Side-chain choices in a minibinder for a bacterial DUF3052 protein

The starting design was an 88-residue minibinder that laid its strands and a connecting loop against a strongly acidic face of its target, a bacterial DUF3052 domain-containing protein. Every structure and outcome described here was computed, not measured.

Target sequence: MNQTASQNAEEFGFKPGDIVQEWLWDDDVDDSVRAKIEELTGEELVDEDYDSAVDGVILWWRDGDDEDELSDTIVDAYAVLGNDGPLWVLTPKPGRPGAASSSTVQSAAQTAGMNAATPLTVSPDWNGIRLRAFGKGR

Starting binder sequence: LSEEERLELIREEILRRMEQVLREEGYDADNFERYRELSRRRFRYRDRDGQRYYVNYRFKDGEYVVFFRFRDDGEYQRFKFRFRLEDQ

In silico complex, binder last:
């Protein structure tokens, strides 16, 4: 069964007016994913040069199972979120160069105080894993 | 210049400026080797002690905006700088 959720922009959790920061972009990303997010928000994505709090983050991760680096990156990305906004790890599909396994993403997320959701197909070459902070303190 | 030659000029300037920022911040790091190219604008350096440096950049408004980061004594350090690749 092929993953069929790749076109479901509603699963990203971004809202109209959201400022979404894009981390670790390069020309190998999927522009259709970027376009879907911008359509949802009505705003252009901002890059790592943006120095204010943001409503969401997408992180193009293709450094494989480098758990320590991923955890550090997640901590940094979480620090720029203004609230409980969505934080997505976008990684190449299993078996492709640079893919991070679900267990690596889960372990890195837990170190950063977050849980990783089940991976979703967001494009033909990319999976997305939404991270959510632990529900504590509220 | 060919695309490959321009890419190498950008990378050389990034290295030179990263070394300058590191010296200004009090780090004693030299003898850098680029050991992994993750994508065109994302790559890693390693210094003489094996310390890894993660680099990425974008071209915006006529200049390169470069981010580099590394772990120092368990603490994550991040730096940013900008430059124009001028052949003036």
């Amino acid at each position: 069964m092929n993953q069929t959720a790749s076109q479901n922009a509603e699963e990203f959790g971004f809202k109209p007016g959201d400022i979404v920061q894009e981390w670790l972009w390069d020309d190998d990303v999927d522009d259709s994913v970027r376009a879907k997010i911008e359509e949802l928000t009505g705003e252009e994505l901002v890059d790592e040069d943006y120095d204010s709090a943001v409503d969401g983050v997408i992180l193009w991760w293709r450094d494989g199972d480098d758990e320590d680096e991923l955890s550090d990156t997640i901590v940094d990305a979480y620090a720029v979120l203004g609230n409980d906004g969505p934080l997505w790890v976008l990684t190449p599909k299993p078996g492709r160069p640079g893919a991070a396994s679900s267990s690596t993403v889960q372990s890195a997320a837990q170190t950063a105080g977050m849980n990783a959701a089940t991976p979703l197909t967001v494009s033909p070459d990319w999976n997305g894993i939404r991270l959510r902070a632990f529900g504590k303190g509220r | 210049l060919s695309e490959e030659e321009r890419l190498e000029l950008i990378r050389e300037e990034i290295l030179r400026r990263m070394e300058q920022v590191l010296r200004e911040e009090g780090y004693d790091a030299d003898n850098f080797e680029r050991y992994r190219e993750l994508s065109r604008r994302r790559f890693r350096y390693r210094d003489r002690d094996g310390q890894r440096y993660y680099v990425n950049y974008r071209f915006k408004d006529g200049e390169y905006v470069v981010f580099f980061r590394f772990r120092d004594d368990g603490e994550y350090q991040r730096f940013k700088f900008r430059f124009r690749l001028e052949d003036q």

Binder Ser39, Arg40 and Arg41 gathered around the target loop carrying Asp26 and Asp27, while binder Arg42 and Arg44 reached toward target Asp63. Binder Arg58, Lys60, Phe67, Lys80 and Arg82 faced another target loop, from Asp47 to Asp49. Binder Arg69, Arg71 and Tyr76 met the target helix bearing Glu69, Asp72 and Asp76. Each trial made substitutions in the best design so far and was judged against it.

The first trial made R58E, and carrying it, the design was predicted to be a weaker binder than the start. Binder Arg58, on the third strand, had rested against target Trp25 and formed salt bridges with Glu22 and Asp47, although it also lay near target Arg34. The variant could not be placed on the target with confidence. Repulsion from the acidic neighbors probably outweighed any attraction between glutamate and that arginine, and the substitution was dropped.

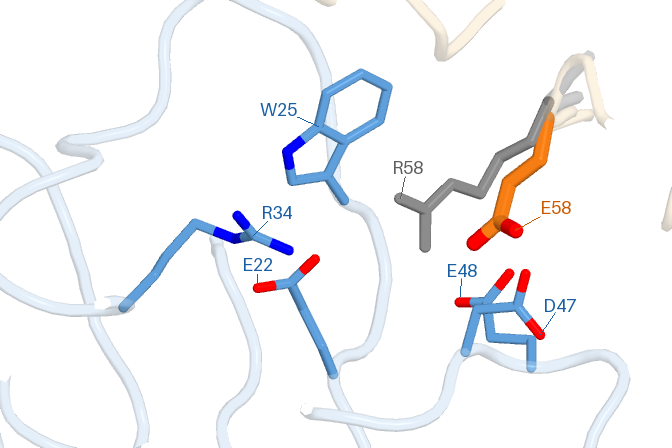
R58E is laid onto the earlier pose near target Glu22, Trp25, Arg34 and Asp47, with the old side chain gray, the new one orange and target residues blue. Here and below, any dashes link polar atoms that lie close in one sampled model; the discussion ignores those that don't recur across predictions.

The second trial made R41K+R78K, which according to the prediction left the binder worse at holding the target. Binder Arg41 had formed salt bridges with target Asp26 and Asp27, whereas binder Arg78 only grazed the surface. No reliable pose emerged. Both substitutions preserved charge, so arginine's reach or hydrogen bonding may have mattered at one or both positions. The starting design stayed.

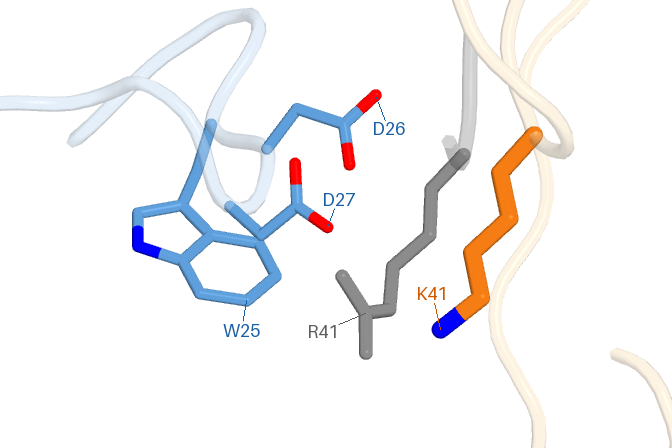
R41K is shown beside target Trp25, Asp26 and Asp27.

In the third trial, the computed binding call for R42E+Y54H+R82T was a large gain. On the second strand, binder Arg42 had paired with target Asp63 but sat close to the like charge of Arg62. Glu42 paired with that arginine instead and kept the packing against target Leu24. Binder His54 also leaned on Leu24, giving up the tyrosine's contacts with target Asp66 and Glu69, and Thr82 lost the bridge to target Asp49.

Nearby, binder Arg36 gained a bridge to target Asp63, and binder Leu38 and Ser39 settled against target Arg62. Relief of repulsion was a plausible explanation, though this trial alone could not assign credit. All three substitutions were carried forward.

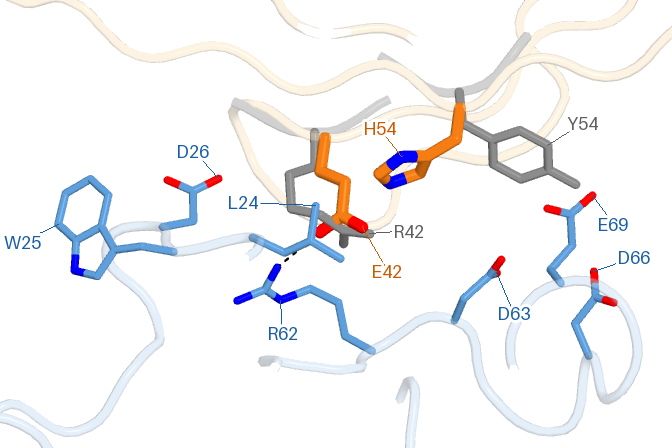
R42E and Y54H are shown among target Leu24, Arg62, Asp63, Asp66 and Glu69.

The fourth trial, R41Y+K60V, was predicted to be strongly unfavorable for binding. Binder Arg41 had paired with target Asp26 and Asp27, and binder Lys60 with target Asp47 and Asp49. The variant found no dependable pose and was set aside. Withdrawing positive charge from both acidic loops at once was the likely cause.

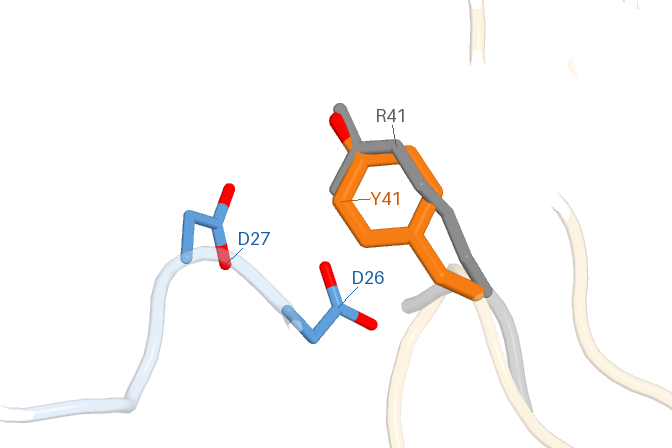
R41Y is laid onto the earlier pose beside target Asp26 and Asp27.

The fifth trial tested E42R, which was expected to leave the binder far less able to bind the target. Binder Glu42 had touched target Leu24 and paired with Arg62, and with arginine restored the placement became uncertain. This single reversal showed that position 42 mattered in itself, probably because a positive side chain there was repelled by the target's arginine. Glu42 stayed.

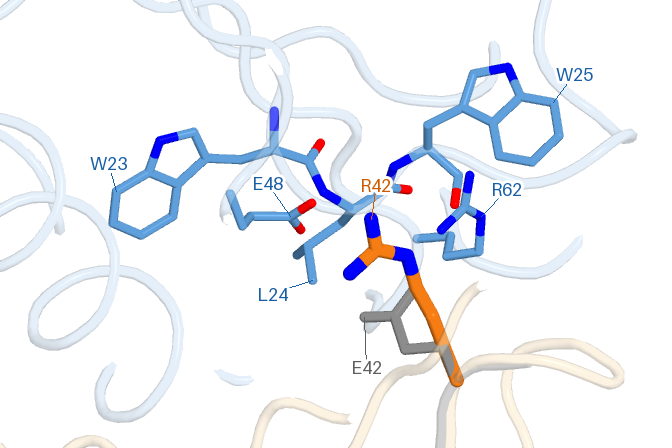
E42R is laid onto the earlier pose near target Leu24, Trp25 and Arg62.

Carrying S39E in the sixth trial, the design was predicted to be a much weaker binder than the best design so far. Binder Ser39, on the first strand, had hydrogen-bonded to target Asp26 while fitting against Arg62. No trustworthy pose was available, but glutamate presumably brought too much bulk and a like charge next to the aspartate. Serine was kept.

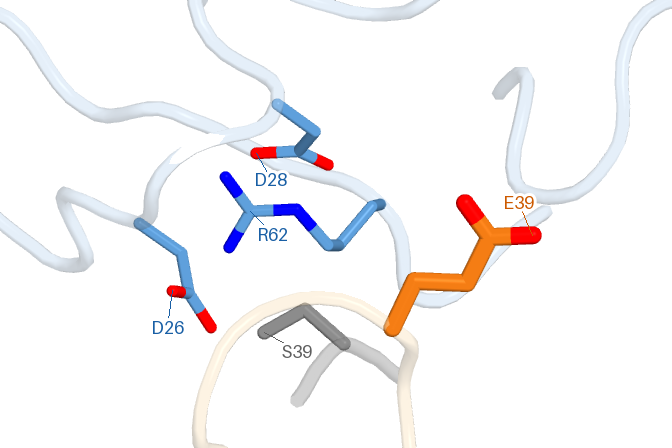
S39E is laid onto the earlier pose among target Asp26, Asp28 and Arg62.

According to the prediction for the seventh trial, R36M+R41S+K60R made the binder far worse at holding the target. Methionine could not replace binder Arg36's salt bridge to target Asp63, nor serine binder Arg41's bridges to target Asp26 and Asp27, while position 60 kept its charge. Lost charge pairing was a reasonable suspect, but the variant had no clear pose and its substitutions could not be judged separately. None was retained.

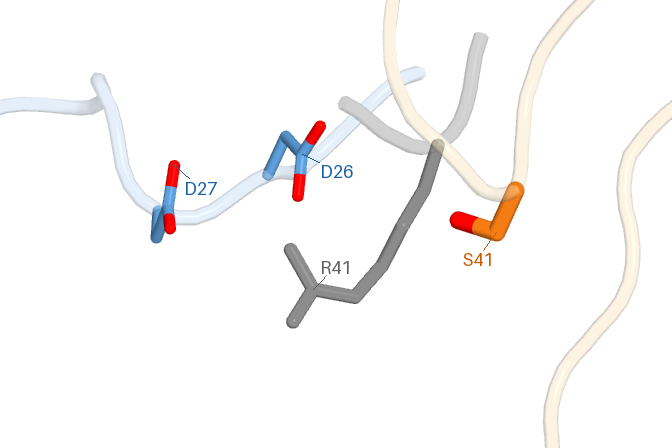
R41S is shown beside target Asp26 and Asp27.

In the eighth trial, the computed call for R40P+F67Y was a large loss of binding. Binder Arg40 had made a backbone hydrogen bond to target Asp26 and a salt bridge to Asp27, and binder Phe67 had lain against target Glu48 and Asp49. Proline removes the charge and constrains the backbone, while tyrosine adds a hydroxyl that needs room. Either could explain why the variant failed to dock convincingly, and both were dropped.

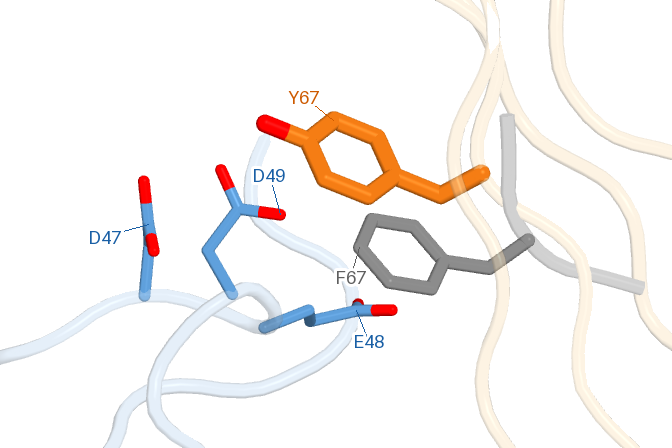
F67Y is shown beside target Asp47, Glu48 and Asp49.

The ninth trial, R36K+K60A+K80I, was modelled as strongly unfavorable for binding. Binder position 36 stayed positive, but binder Lys60 and Lys80, which had both paired with target Asp49, became nonpolar. The pose was unresolved. That acidic loop may have been left short of partners, although lysine may also have been a poor stand-in for binder Arg36 at target Asp63. The variant was discarded.

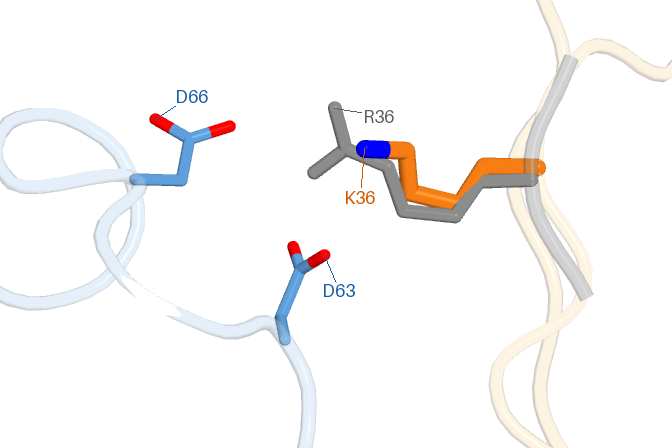
R36K is laid onto the earlier pose near target Asp63 and Asp66.

The tenth trial made R36Y alone, and the variant was expected to be much less able to bind the target. Binder Arg36 had both packed against target Asp63 and formed a salt bridge with it. Tyrosine offered bulk without charge and gave no secure pose, suggesting that the ion pair helped seat the first strand. Arginine stayed.

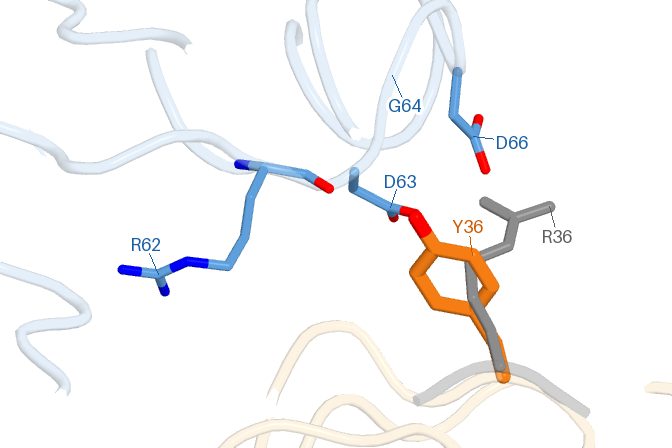
R36Y is laid onto the earlier pose near target Arg62, Asp63 and Asp66.

Carrying H54Y+T82R in the eleventh trial, the design was predicted to be a stronger binder than the best design so far. Binder Tyr54 rested on target Glu69, where histidine had touched Leu24, and binder Arg82 recovered the bridge to target Asp49 that threonine could not make. Target Glu69 also changed salt-bridge partners, from binder Arg44 to Arg69.

Both reversions were carried forward, though their separate shares were unknown. The design now differed from the start only by R42E, so the benefit in the third trial could be traced to that substitution.

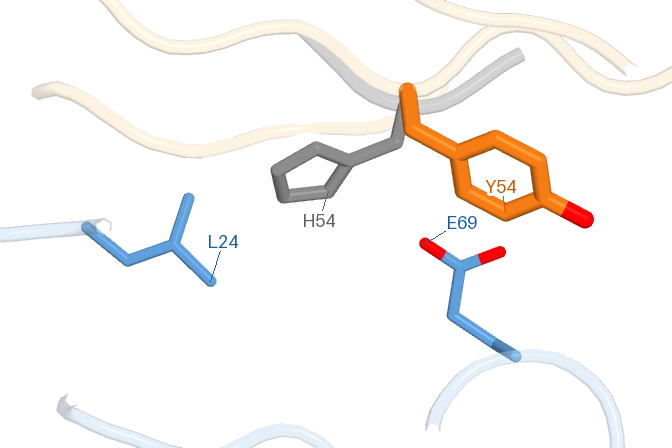
H54Y is shown with target Leu24 and Glu69.

The twelfth trial made Y76R, which according to the prediction left the binder better at holding the target. Binder Tyr76, on the fifth strand, had hydrogen-bonded to target Glu69 and lain against Asp72 and Asp76. Arginine formed salt bridges with each of them and still packed against Asp72. These acids line one side of a helix, which probably suited a long, positive side chain better than a neutral ring. The substitution was carried forward.

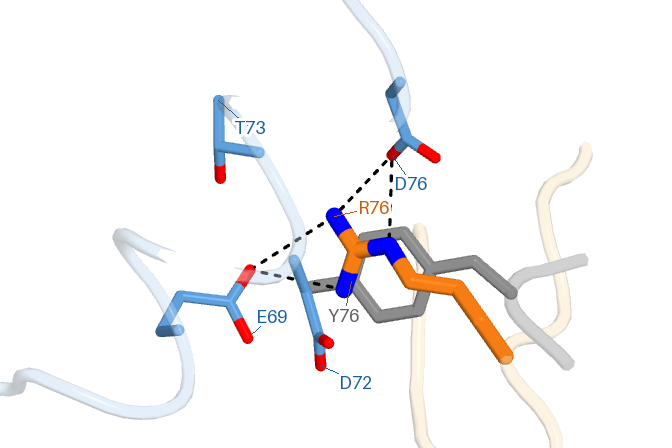
Y76R is shown against target Glu69, Asp72, Thr73 and Asp76.

In the thirteenth trial, the computed binding call for E42D was essentially no change. The shorter binder Asp42 only brushed target Leu24 and Arg62, losing glutamate's packing and salt bridge, while binder Tyr54 gained a hydrogen bond to target Asp66. The bridge from position 42 therefore seemed dispensable, or at least easily compensated. Glu42 was kept.

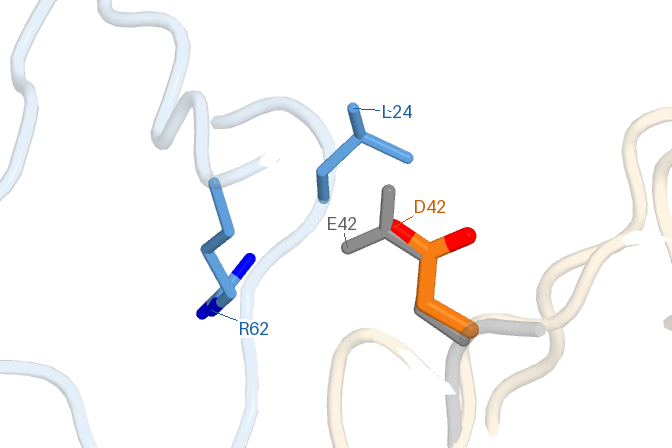
E42D is shown with target Leu24 and Arg62.

The fourteenth trial, R82K, was predicted to be about neutral for binding. On the binder's fifth strand, Lys82 paired with target Asp49 just as Arg82 had. Either positive side chain apparently served at this site, and the design retained arginine.

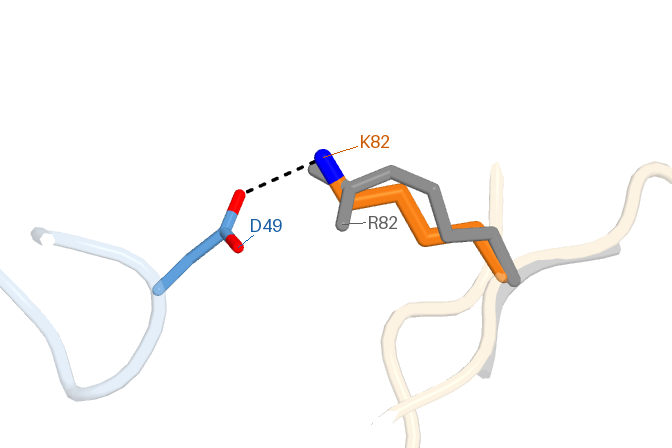
R82K is shown beside target Asp49.

The fifteenth trial tested E42W, which was expected to leave the binder about as able to bind the target as before. Binder Trp42 gave up the salt bridge and lay against target Leu24, Trp61 and Arg62. Binder Arg36 gained a bridge to target Asp65 and binder Tyr54 a hydrogen bond to target Asp66, while binder Leu38 lost touch with target Arg62. The site evidently had room for a large neutral ring, but the substitution was not adopted.

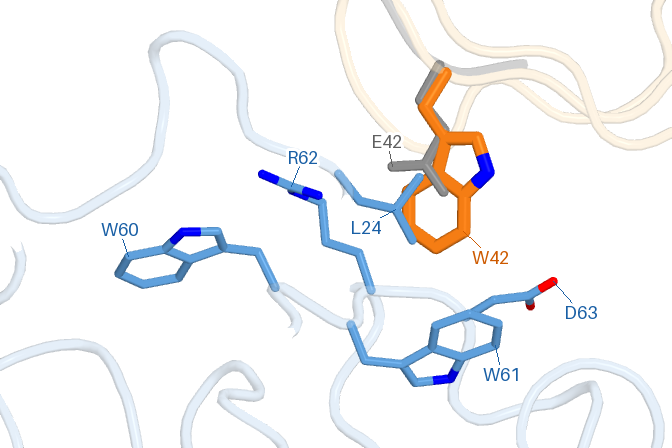
E42W is shown among target Leu24, Trp61, Arg62 and Asp63.

Carrying E42Y+R78N in the sixteenth trial, the design was predicted to bind much like the best design so far. Binder Tyr42 kept the contact with target Leu24 and hydrogen-bonded to Asp63. Binder Arg78 had by now formed a salt bridge with target Asp76, which Asn78 scarcely reached. That bridge looked expendable, unless the two substitutions offset each other. Neither was carried forward.

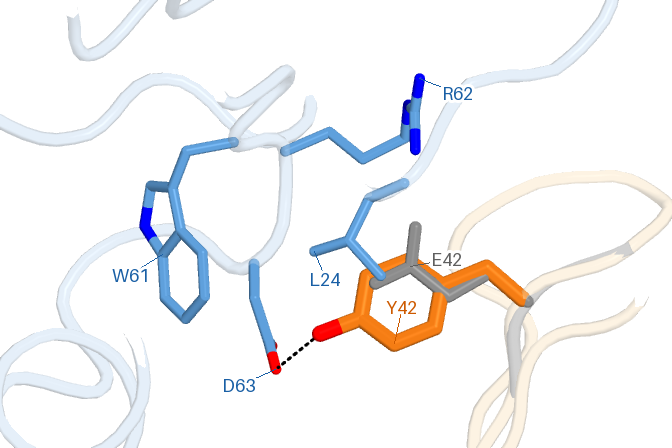
E42Y is shown near target Leu24, Trp61, Arg62 and Asp63.

According to the prediction for the seventeenth trial, R36E+S39K+R78Y made the binder far worse at holding the target. No credible pose was found. Judging from the old contacts, binder Glu36 would have faced a like charge in target Asp63, binder Lys39 could have crowded target Arg62, and binder Tyr78 could not form a salt bridge with target Asp76. The earlier single substitutions made positions 36 and 39 the likelier culprits. The variant was dropped.

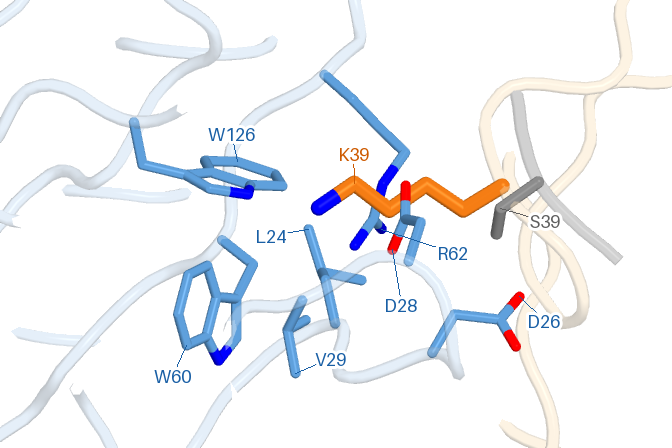
S39K is laid onto the earlier pose near target Asp26, Asp28 and Arg62.

In the eighteenth trial, the computed call for E42R+R76A was a large loss of binding. Binder Arg42 formed bridges to target Asp26 and Asp63 but pressed against the like charge of Arg62, and binder Arg36, Leu38 and Ser39 each lost contacts nearby. Binder Ala76 still touched target Asp72 but made no salt bridges to the helix. Both substitutions probably contributed, and the new ion pairs did not rescue the variant.

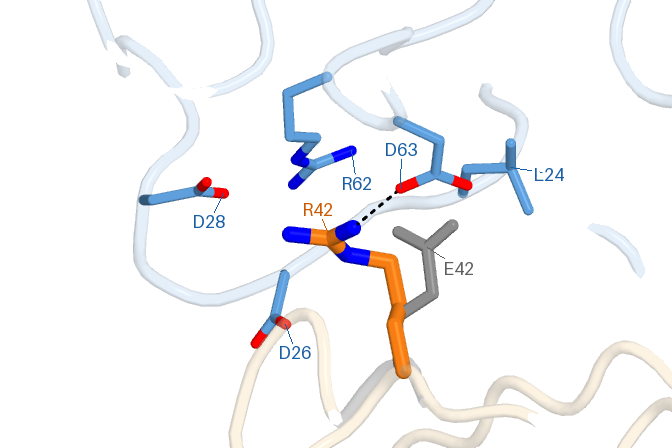
E42R is shown among target Leu24, Asp26, Arg62 and Asp63.

The best design overall came from the twelfth trial. It differed from the start by R42E+Y76R, was predicted to bind far better, and had a confidently modelled interface.

Final binder sequence: LSEEERLELIREEILRRMEQVLREEGYDADNFERYRELSRREFRYRDRDGQRYYVNYRFKDGEYVVFFRFRDDGERQRFKFRFRLEDQ

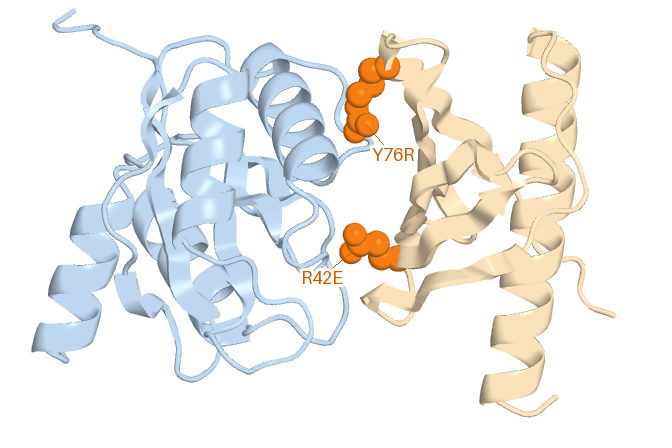
The whole final complex is shown with the target pale blue, the binder pale orange and the side chains changed by R42E+Y76R as orange spheres.

Taken together, the predictions favored a positive binder face matched to each acidic patch. They favored arginine at binder position 36 for target Asp63, and at position 76 for the helical Glu69, Asp72 and Asp76. Binder Arg58 suited target Asp47 and Glu48, and a small hydrogen-bonding serine at position 39 suited target Asp26. On the less direct evidence of combined substitutions, they also favored keeping binder Arg40 and Arg41 at target Asp26 and Asp27, binder Lys60, Phe67 and Lys80 around target Asp49, and binder Tyr54 on target Glu69. Position 82 accepted lysine as readily as arginine.

The exception was binder position 42, beside target Arg62, where glutamate, aspartate, tryptophan and, in a paired substitution, tyrosine fared alike. Avoiding arginine there seemed to matter more than making any particular contact. The predictions also argued against glutamate at binder positions 39 and 58, and against stripping positive charge from the side chains facing the target's acidic loops.